User: The target is a putative C1A peptidase from sunflower, Helianthus annuus, possibly just one domain of it, and the binder is an antibody Fv.

Target: MIYISIFFNTGLCWACASVSCVEAFLTMKTGELLPLSVQQPMDTHRAQMCGSGSAPIAFQHMMQYGGLATEKDYPFTRKYGVSKYKPSALRITGYGRVPPYDLHALKWAIIHGPVTACIEATPEFCQHCQEGIFRGKFIFLNHVVLITGFGRTLYGERFFEIQNSWGTEWGNKGKTLIIDEGYCNLAAYAHYPTMYGI

Starting Fv: VH: QVQLVESGGGLVKPGGSLRLSCAASGFTFSSAWMSWVRQAPGKGLEWVGRIKSKADSYTTDYAAPVKGRFTFSRDDSKNTLYLQMSSLKTEDTALYYCTTLLGSGGFGAGIFRYWGQGTLVTVSS VL: DIQMTQSPSSLSASVGDRVTITCRASQSINEFLNWYQQKPGKAPKFLIYAAVIRAGGVPSRFRGSGSGTDFTLTISSLQPEDFATYYCQQDFVVPFTFGQGTKVEIK

What is the site like?

Expert: It spans a loop around Ser52, a helix bearing Pro56 and Ile57, a loop around Tyr101, and a hydrophobic patch of Phe140, Leu141 and Tyr189. Target residues have no prefix, while H: and L: mark the antibody's heavy and light chains, numbered sequentially along each. Every effect comes from comparing modelled interfaces, so structures and outcomes alike are computed, not measured. Each design is judged against the parent, the best so far.

User: What does L:D91T do?

Expert: It gives a large predicted loss. L:Asp91 in CDR-L3 only grazes Cys50, yet with threonine no reliable binding pose emerges. So faint a contact does not explain the result.

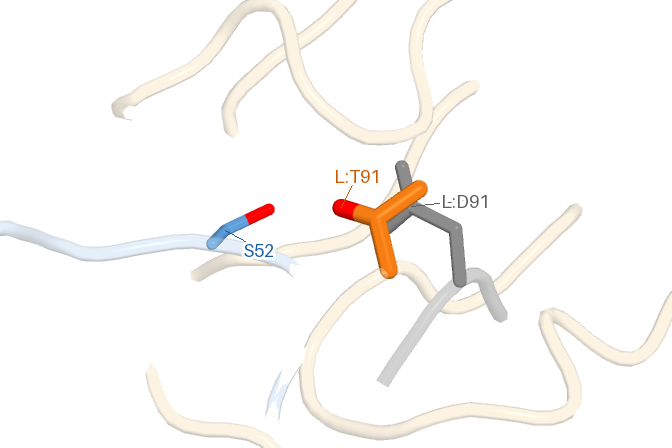
L:D91T near Ser52, with the old side chain gray, the new one orange and target residues blue. Throughout, dashed lines are the polar contacts of just the one model drawn; some don't hold up in repeat predictions, and the text doesn't count them.

User: And L:E31W?

Expert: The calculation strongly disfavors it. L:Glu31 in CDR-L1 rests against Pro56, whereas tryptophan leaves the docking uncertain. A bulky, uncharged ring may not suit that spot.

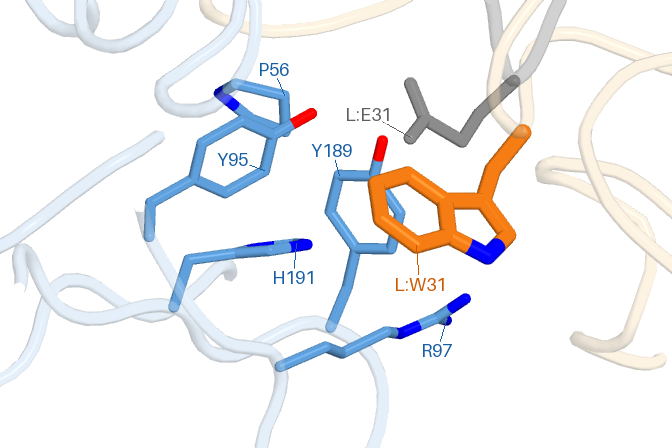
L:E31W with Pro56, Arg97, Tyr189 and His191.

User: How about L:I53R?

Expert: It is expected to be a much weaker binder. L:Ile53 in CDR-L2 lies against Leu141 and Tyr189, and arginine yields no dependable pose. Burying a charge on that hydrophobic surface is probably costly.

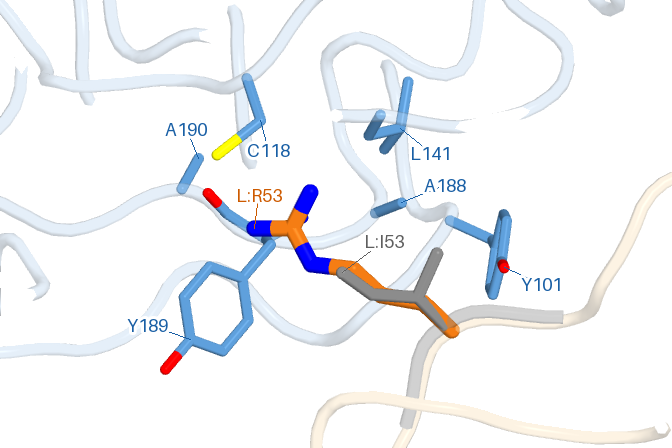
L:I53R laid onto the parent's pose, with Leu141 and Tyr189.

User: What about H:S104E with H:A109S?

Expert: The predicted effect is strongly negative. In the parent's CDR-H3, H:Ser104 brushes Asn9 and Asn142, and H:Ala109 sits against Cys50. The edited Fv has no convincing placement, and either the added charge or the added hydroxyl could be responsible.

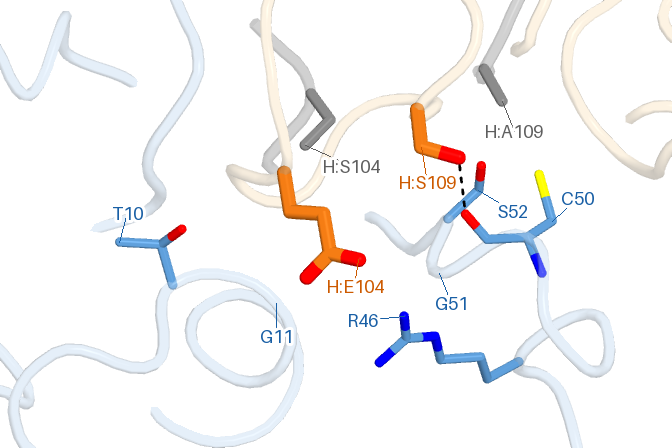
H:S104E and H:A109S with Thr10, Gly11, Cys50 and Ser52.

User: What happens with L:V94L?

Expert: It brings a predicted gain and becomes the parent. Neither valine nor leucine at this CDR-L3 position touches the target consistently, so the contacts offer no explanation. An indirect effect on loop shape is possible.

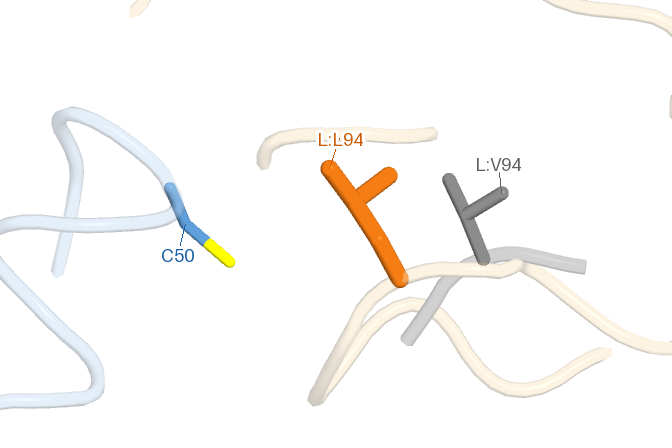
L:V94L near Cys50.

User: And L:Y49F?

Expert: A large loss is predicted. The framework residue L:Tyr49 lies against Phe140 and Leu141 and hydrogen-bonds to the Leu141 backbone. Phenylalanine lacks only the hydroxyl, yet the pose becomes unreliable, suggesting that this bond anchors the antibody.

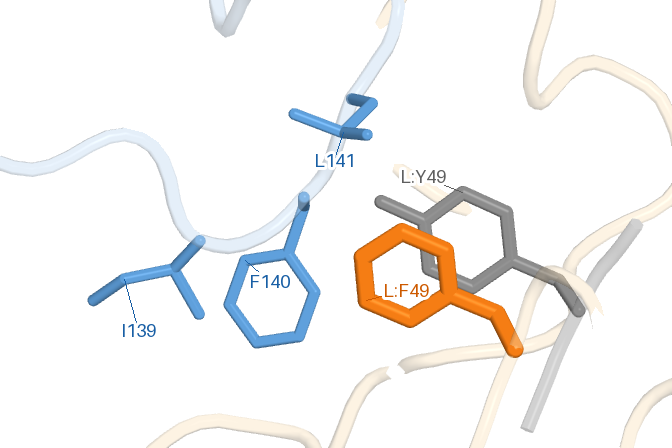
L:Y49F with Ile139, Phe140 and Leu141.

User: What does H:F107P do?

Expert: It is disfavored by the calculation. H:Phe107 in CDR-H3 reaches Cys118, Asn142 and Tyr189, while proline keeps only Tyr189, probably being too short to fill the space. Elsewhere, H:Trp33 gains Gly51 and H:Ser104 bonds to the Gly11 backbone, but L:Asn30 loses Ile57 and L:Val52 loses Tyr189.

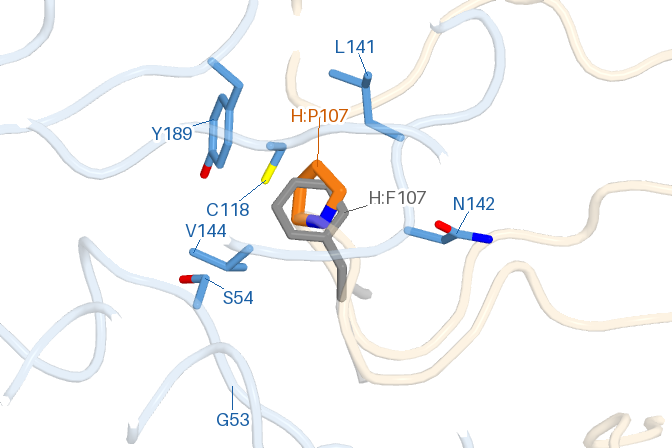
H:F107P with Cys118, Leu141, Asn142 and Tyr189.

User: How does L:Y49L fare?

Expert: The predicted effect is strongly negative, with no trustworthy pose. Leucine is hydrophobic but, like phenylalanine, has no side-chain group to bond with the Leu141 backbone, which again points to the tyrosine hydroxyl.

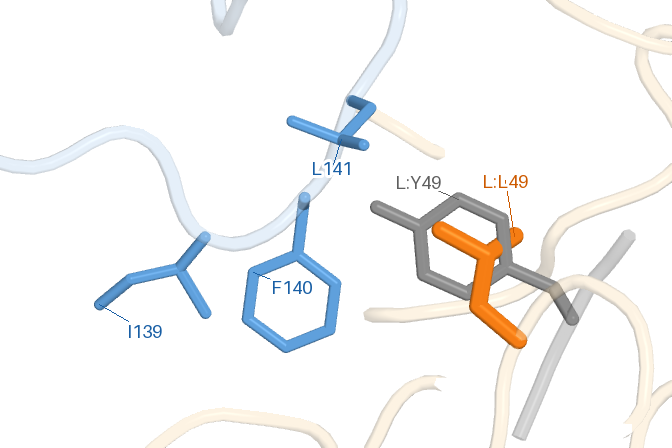
L:Y49L with Ile139, Phe140 and Leu141.

User: And L:R54F?

Expert: This design is expected to be a weaker binder. L:Arg54 in CDR-L2 bonds to Tyr101 through its backbone and also lies against it. Phenylalanine keeps the bond but not the packing, perhaps because a rigid ring cannot follow arginine's path. L:Phe32 gains Ser54, while L:Asn30 loses Ile57 and L:Val52 loses Tyr189.

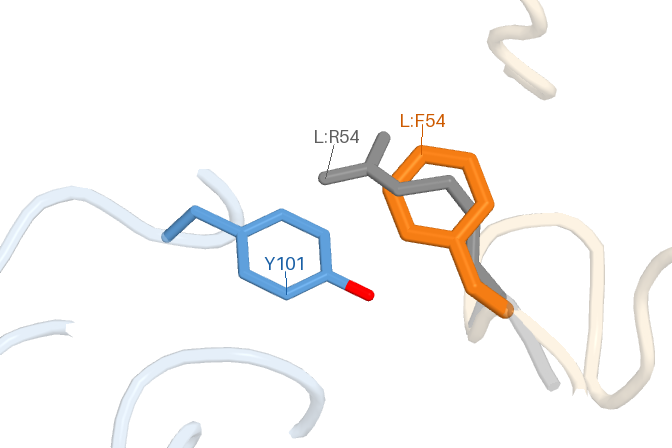
L:R54F with Tyr101.

User: What about H:G106R with L:Y49P?

Expert: Together they give a large predicted loss. In the parent, H:Gly106 makes a backbone-to-backbone hydrogen bond with Gly53, and L:Tyr49 holds Phe140 and Leu141. The edited Fv finds no reliable pose. Losing the tyrosine could suffice, so the arginine's own effect is unknown.

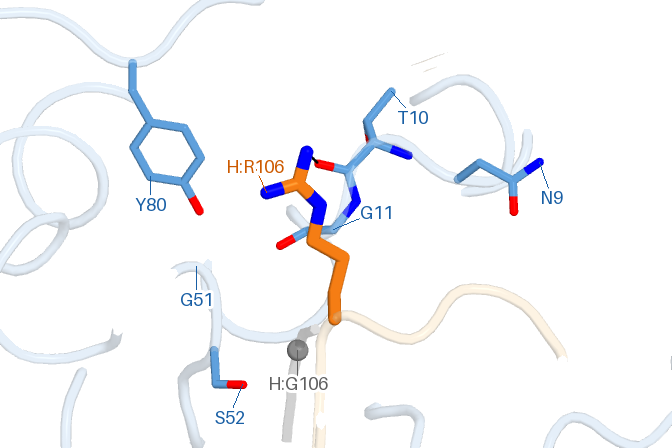
H:G106R with Asn9, Gly11, Gly51 and Ser52.

User: What does L:D91V do?

Expert: The calculation strongly disfavors it. L:Asp91 now just skims Arg46, and valine leaves the docking unresolved. Valine and threonine both remove the charge and branch close to the backbone, so aspartate may support the local loop structure in a way the target contacts do not reveal.

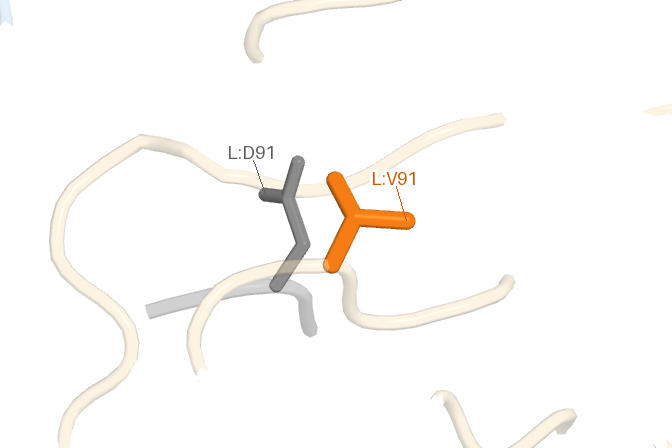
L:D91V, with no target residue close enough to be drawn.

User: How about L:I29V with L:F32L?

Expert: The pair gives a large predicted gain and is carried forward. In CDR-L1, neither L:Ile29 nor L:Val29 contacts the target steadily. L:Phe32 meets Arg46 and Ile57, while leucine keeps only Ile57. Meanwhile L:Asn30 gains Pro56, L:Glu31 hydrogen-bonds to His191, and H:Phe107 reaches Ser54. Smaller side chains may let the loop settle closer, though neither edit can be credited alone.

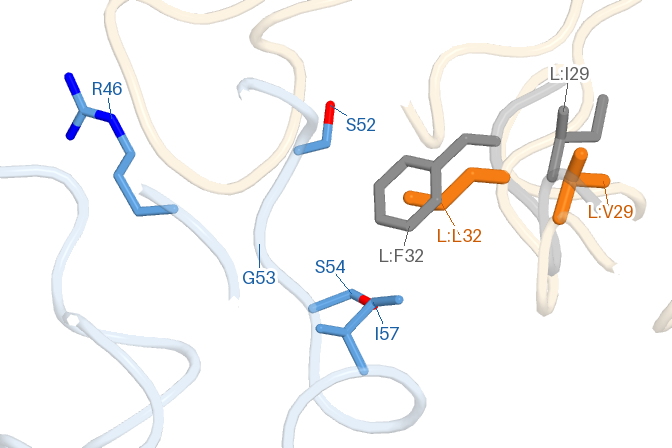
L:F32L and L:I29V with Arg46, Ser54 and Ile57.

User: And H:G108D?

Expert: The predicted effect is about neutral, so the parent stays. H:Gly108 in CDR-H3 has no stable contact. Aspartate adds a bond from its backbone to Ser52, and L:Tyr49 picks up packing with Phe140, but added contacts need not mean a better design.

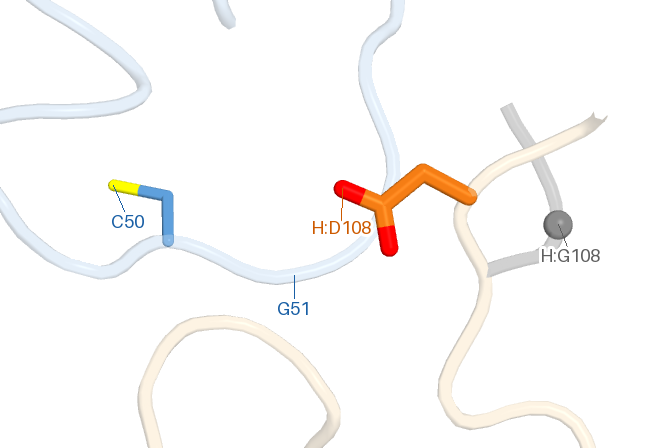
H:G108D with Cys50 and Gly51, the parent laid onto the new pose.

User: What about H:W33Q?

Expert: The prediction is essentially unchanged, and the edit is not kept. H:Trp33 in CDR-H1 only brushes Arg46, and glutamine makes no lasting contact, so the large ring seems to contribute little here.

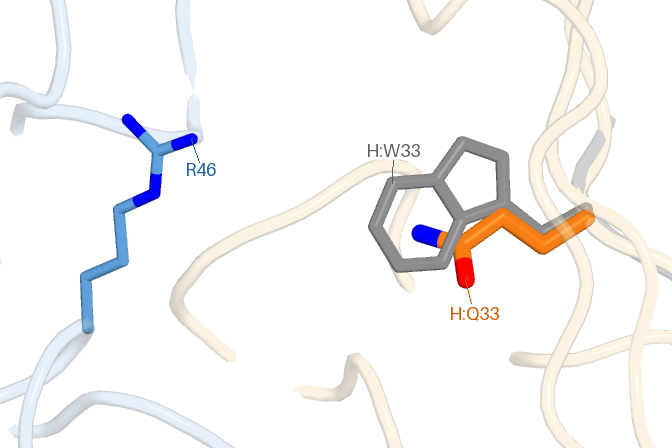
H:W33Q near Arg46.

User: What happens with H:L102N?

Expert: It is favored by the calculation and becomes the parent. H:Leu102 in CDR-H3 lies against Phe140, whereas asparagine has no consistent target contact. H:Ile111 and L:Tyr49 now meet Phe140 instead, so withdrawing the leucine may let its neighbors fit that ring better.

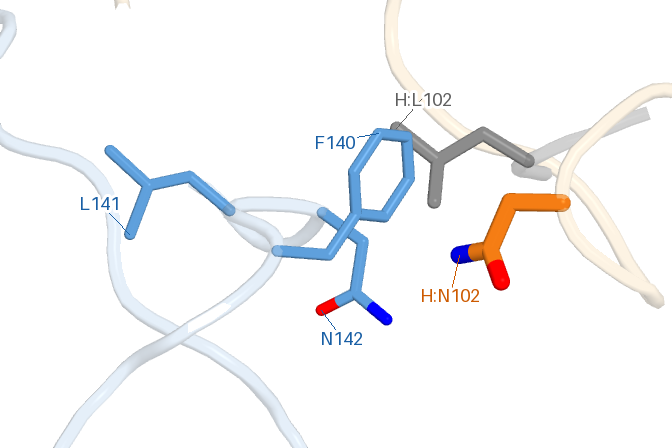
H:L102N with Phe140, Leu141 and Asn142.

User: And L:E31H?

Expert: It is expected to be a much weaker binder. In this parent, L:Glu31 forms a salt bridge with Arg97, hydrogen-bonds to Tyr189 and His191, and touches Pro56. Histidine gives no credible pose. Like tryptophan, it replaces the carboxylate with a ring, so charge and shape both probably matter.

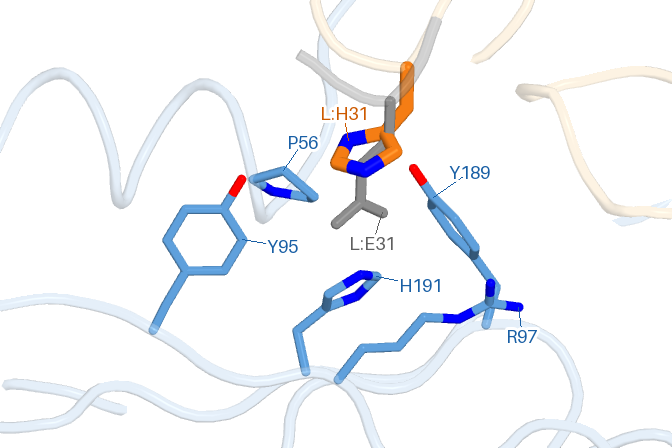
L:E31H with Pro56, Arg97, Tyr189 and His191.

User: What does L:N30H do?

Expert: The predicted loss is large. L:Asn30 in CDR-L1 rests on Pro56 and Ile57 and hydrogen-bonds to Gln60 and Tyr95. Histidine keeps Ile57 and both bonds to and presses against Gln60, but loses Pro56 and Tyr95, while L:Val52 loses Arg97. The compact amide seems better shaped to bridge both polar partners.

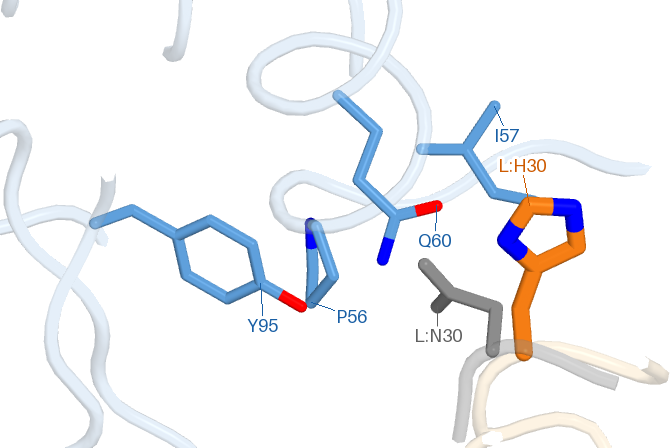
L:N30H with Pro56, Ile57, Gln60 and Tyr95.

User: Which design is best overall?

Expert: The one carrying L:V94L, L:I29V, L:F32L and H:L102N. It is expected to be a much stronger binder than the starting Fv, and its interface is modelled with confidence.

Final Fv: VH: QVQLVESGGGLVKPGGSLRLSCAASGFTFSSAWMSWVRQAPGKGLEWVGRIKSKADSYTTDYAAPVKGRFTFSRDDSKNTLYLQMSSLKTEDTALYYCTTLNGSGGFGAGIFRYWGQGTLVTVSS VL: DIQMTQSPSSLSASVGDRVTITCRASQSVNELLNWYQQKPGKAPKFLIYAAVIRAGGVPSRFRGSGSGTDFTLTISSLQPEDFATYYCQQDFVLPFTFGQGTKVEIK

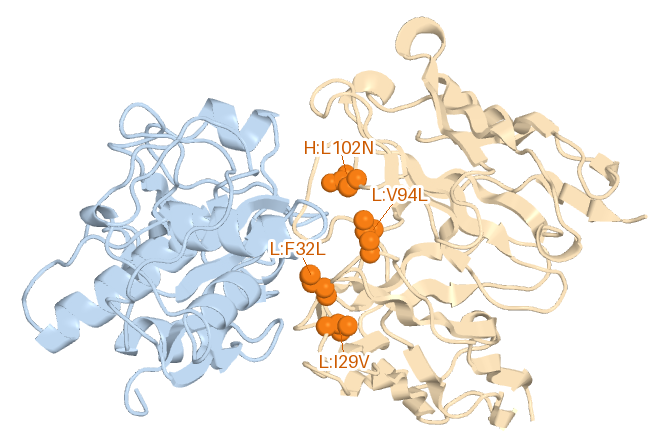
The whole final complex, with the target pale blue, the binder pale orange and side chains that differ from the start as orange spheres.

User: So what does this target want from a binder?

Expert: The predictions favor hydrophobic packing held in place by specific polar bonds. Around Phe140, Leu141 and Tyr189, they favor L:Tyr49 with its hydroxyl, nonpolar L:Ile53 and the large ring of H:Phe107. L:Phe46, H:Ile111 and H:Arg113 also cover Phe140, though they are untested. On the polar side, they favor acidic L:Glu31 facing Arg97, Tyr189 and His191, the small amide of L:Asn30 between Gln60 and Tyr95, and flexible L:Arg54 along Tyr101.

They also favor L:Val29 and L:Leu32 as a pair, along with H:Asn102 and L:Leu94, which make no steady contact, while H:Trp33 and H:Gly108 each tolerate the one substitution tried. They disfavor replacing L:Tyr49, putting a ring at L:30, L:31 or L:54, arginine at L:53, proline at H:107, the H:S104E and H:A109S pair, and threonine or valine in place of L:Asp91, however little it touches the target.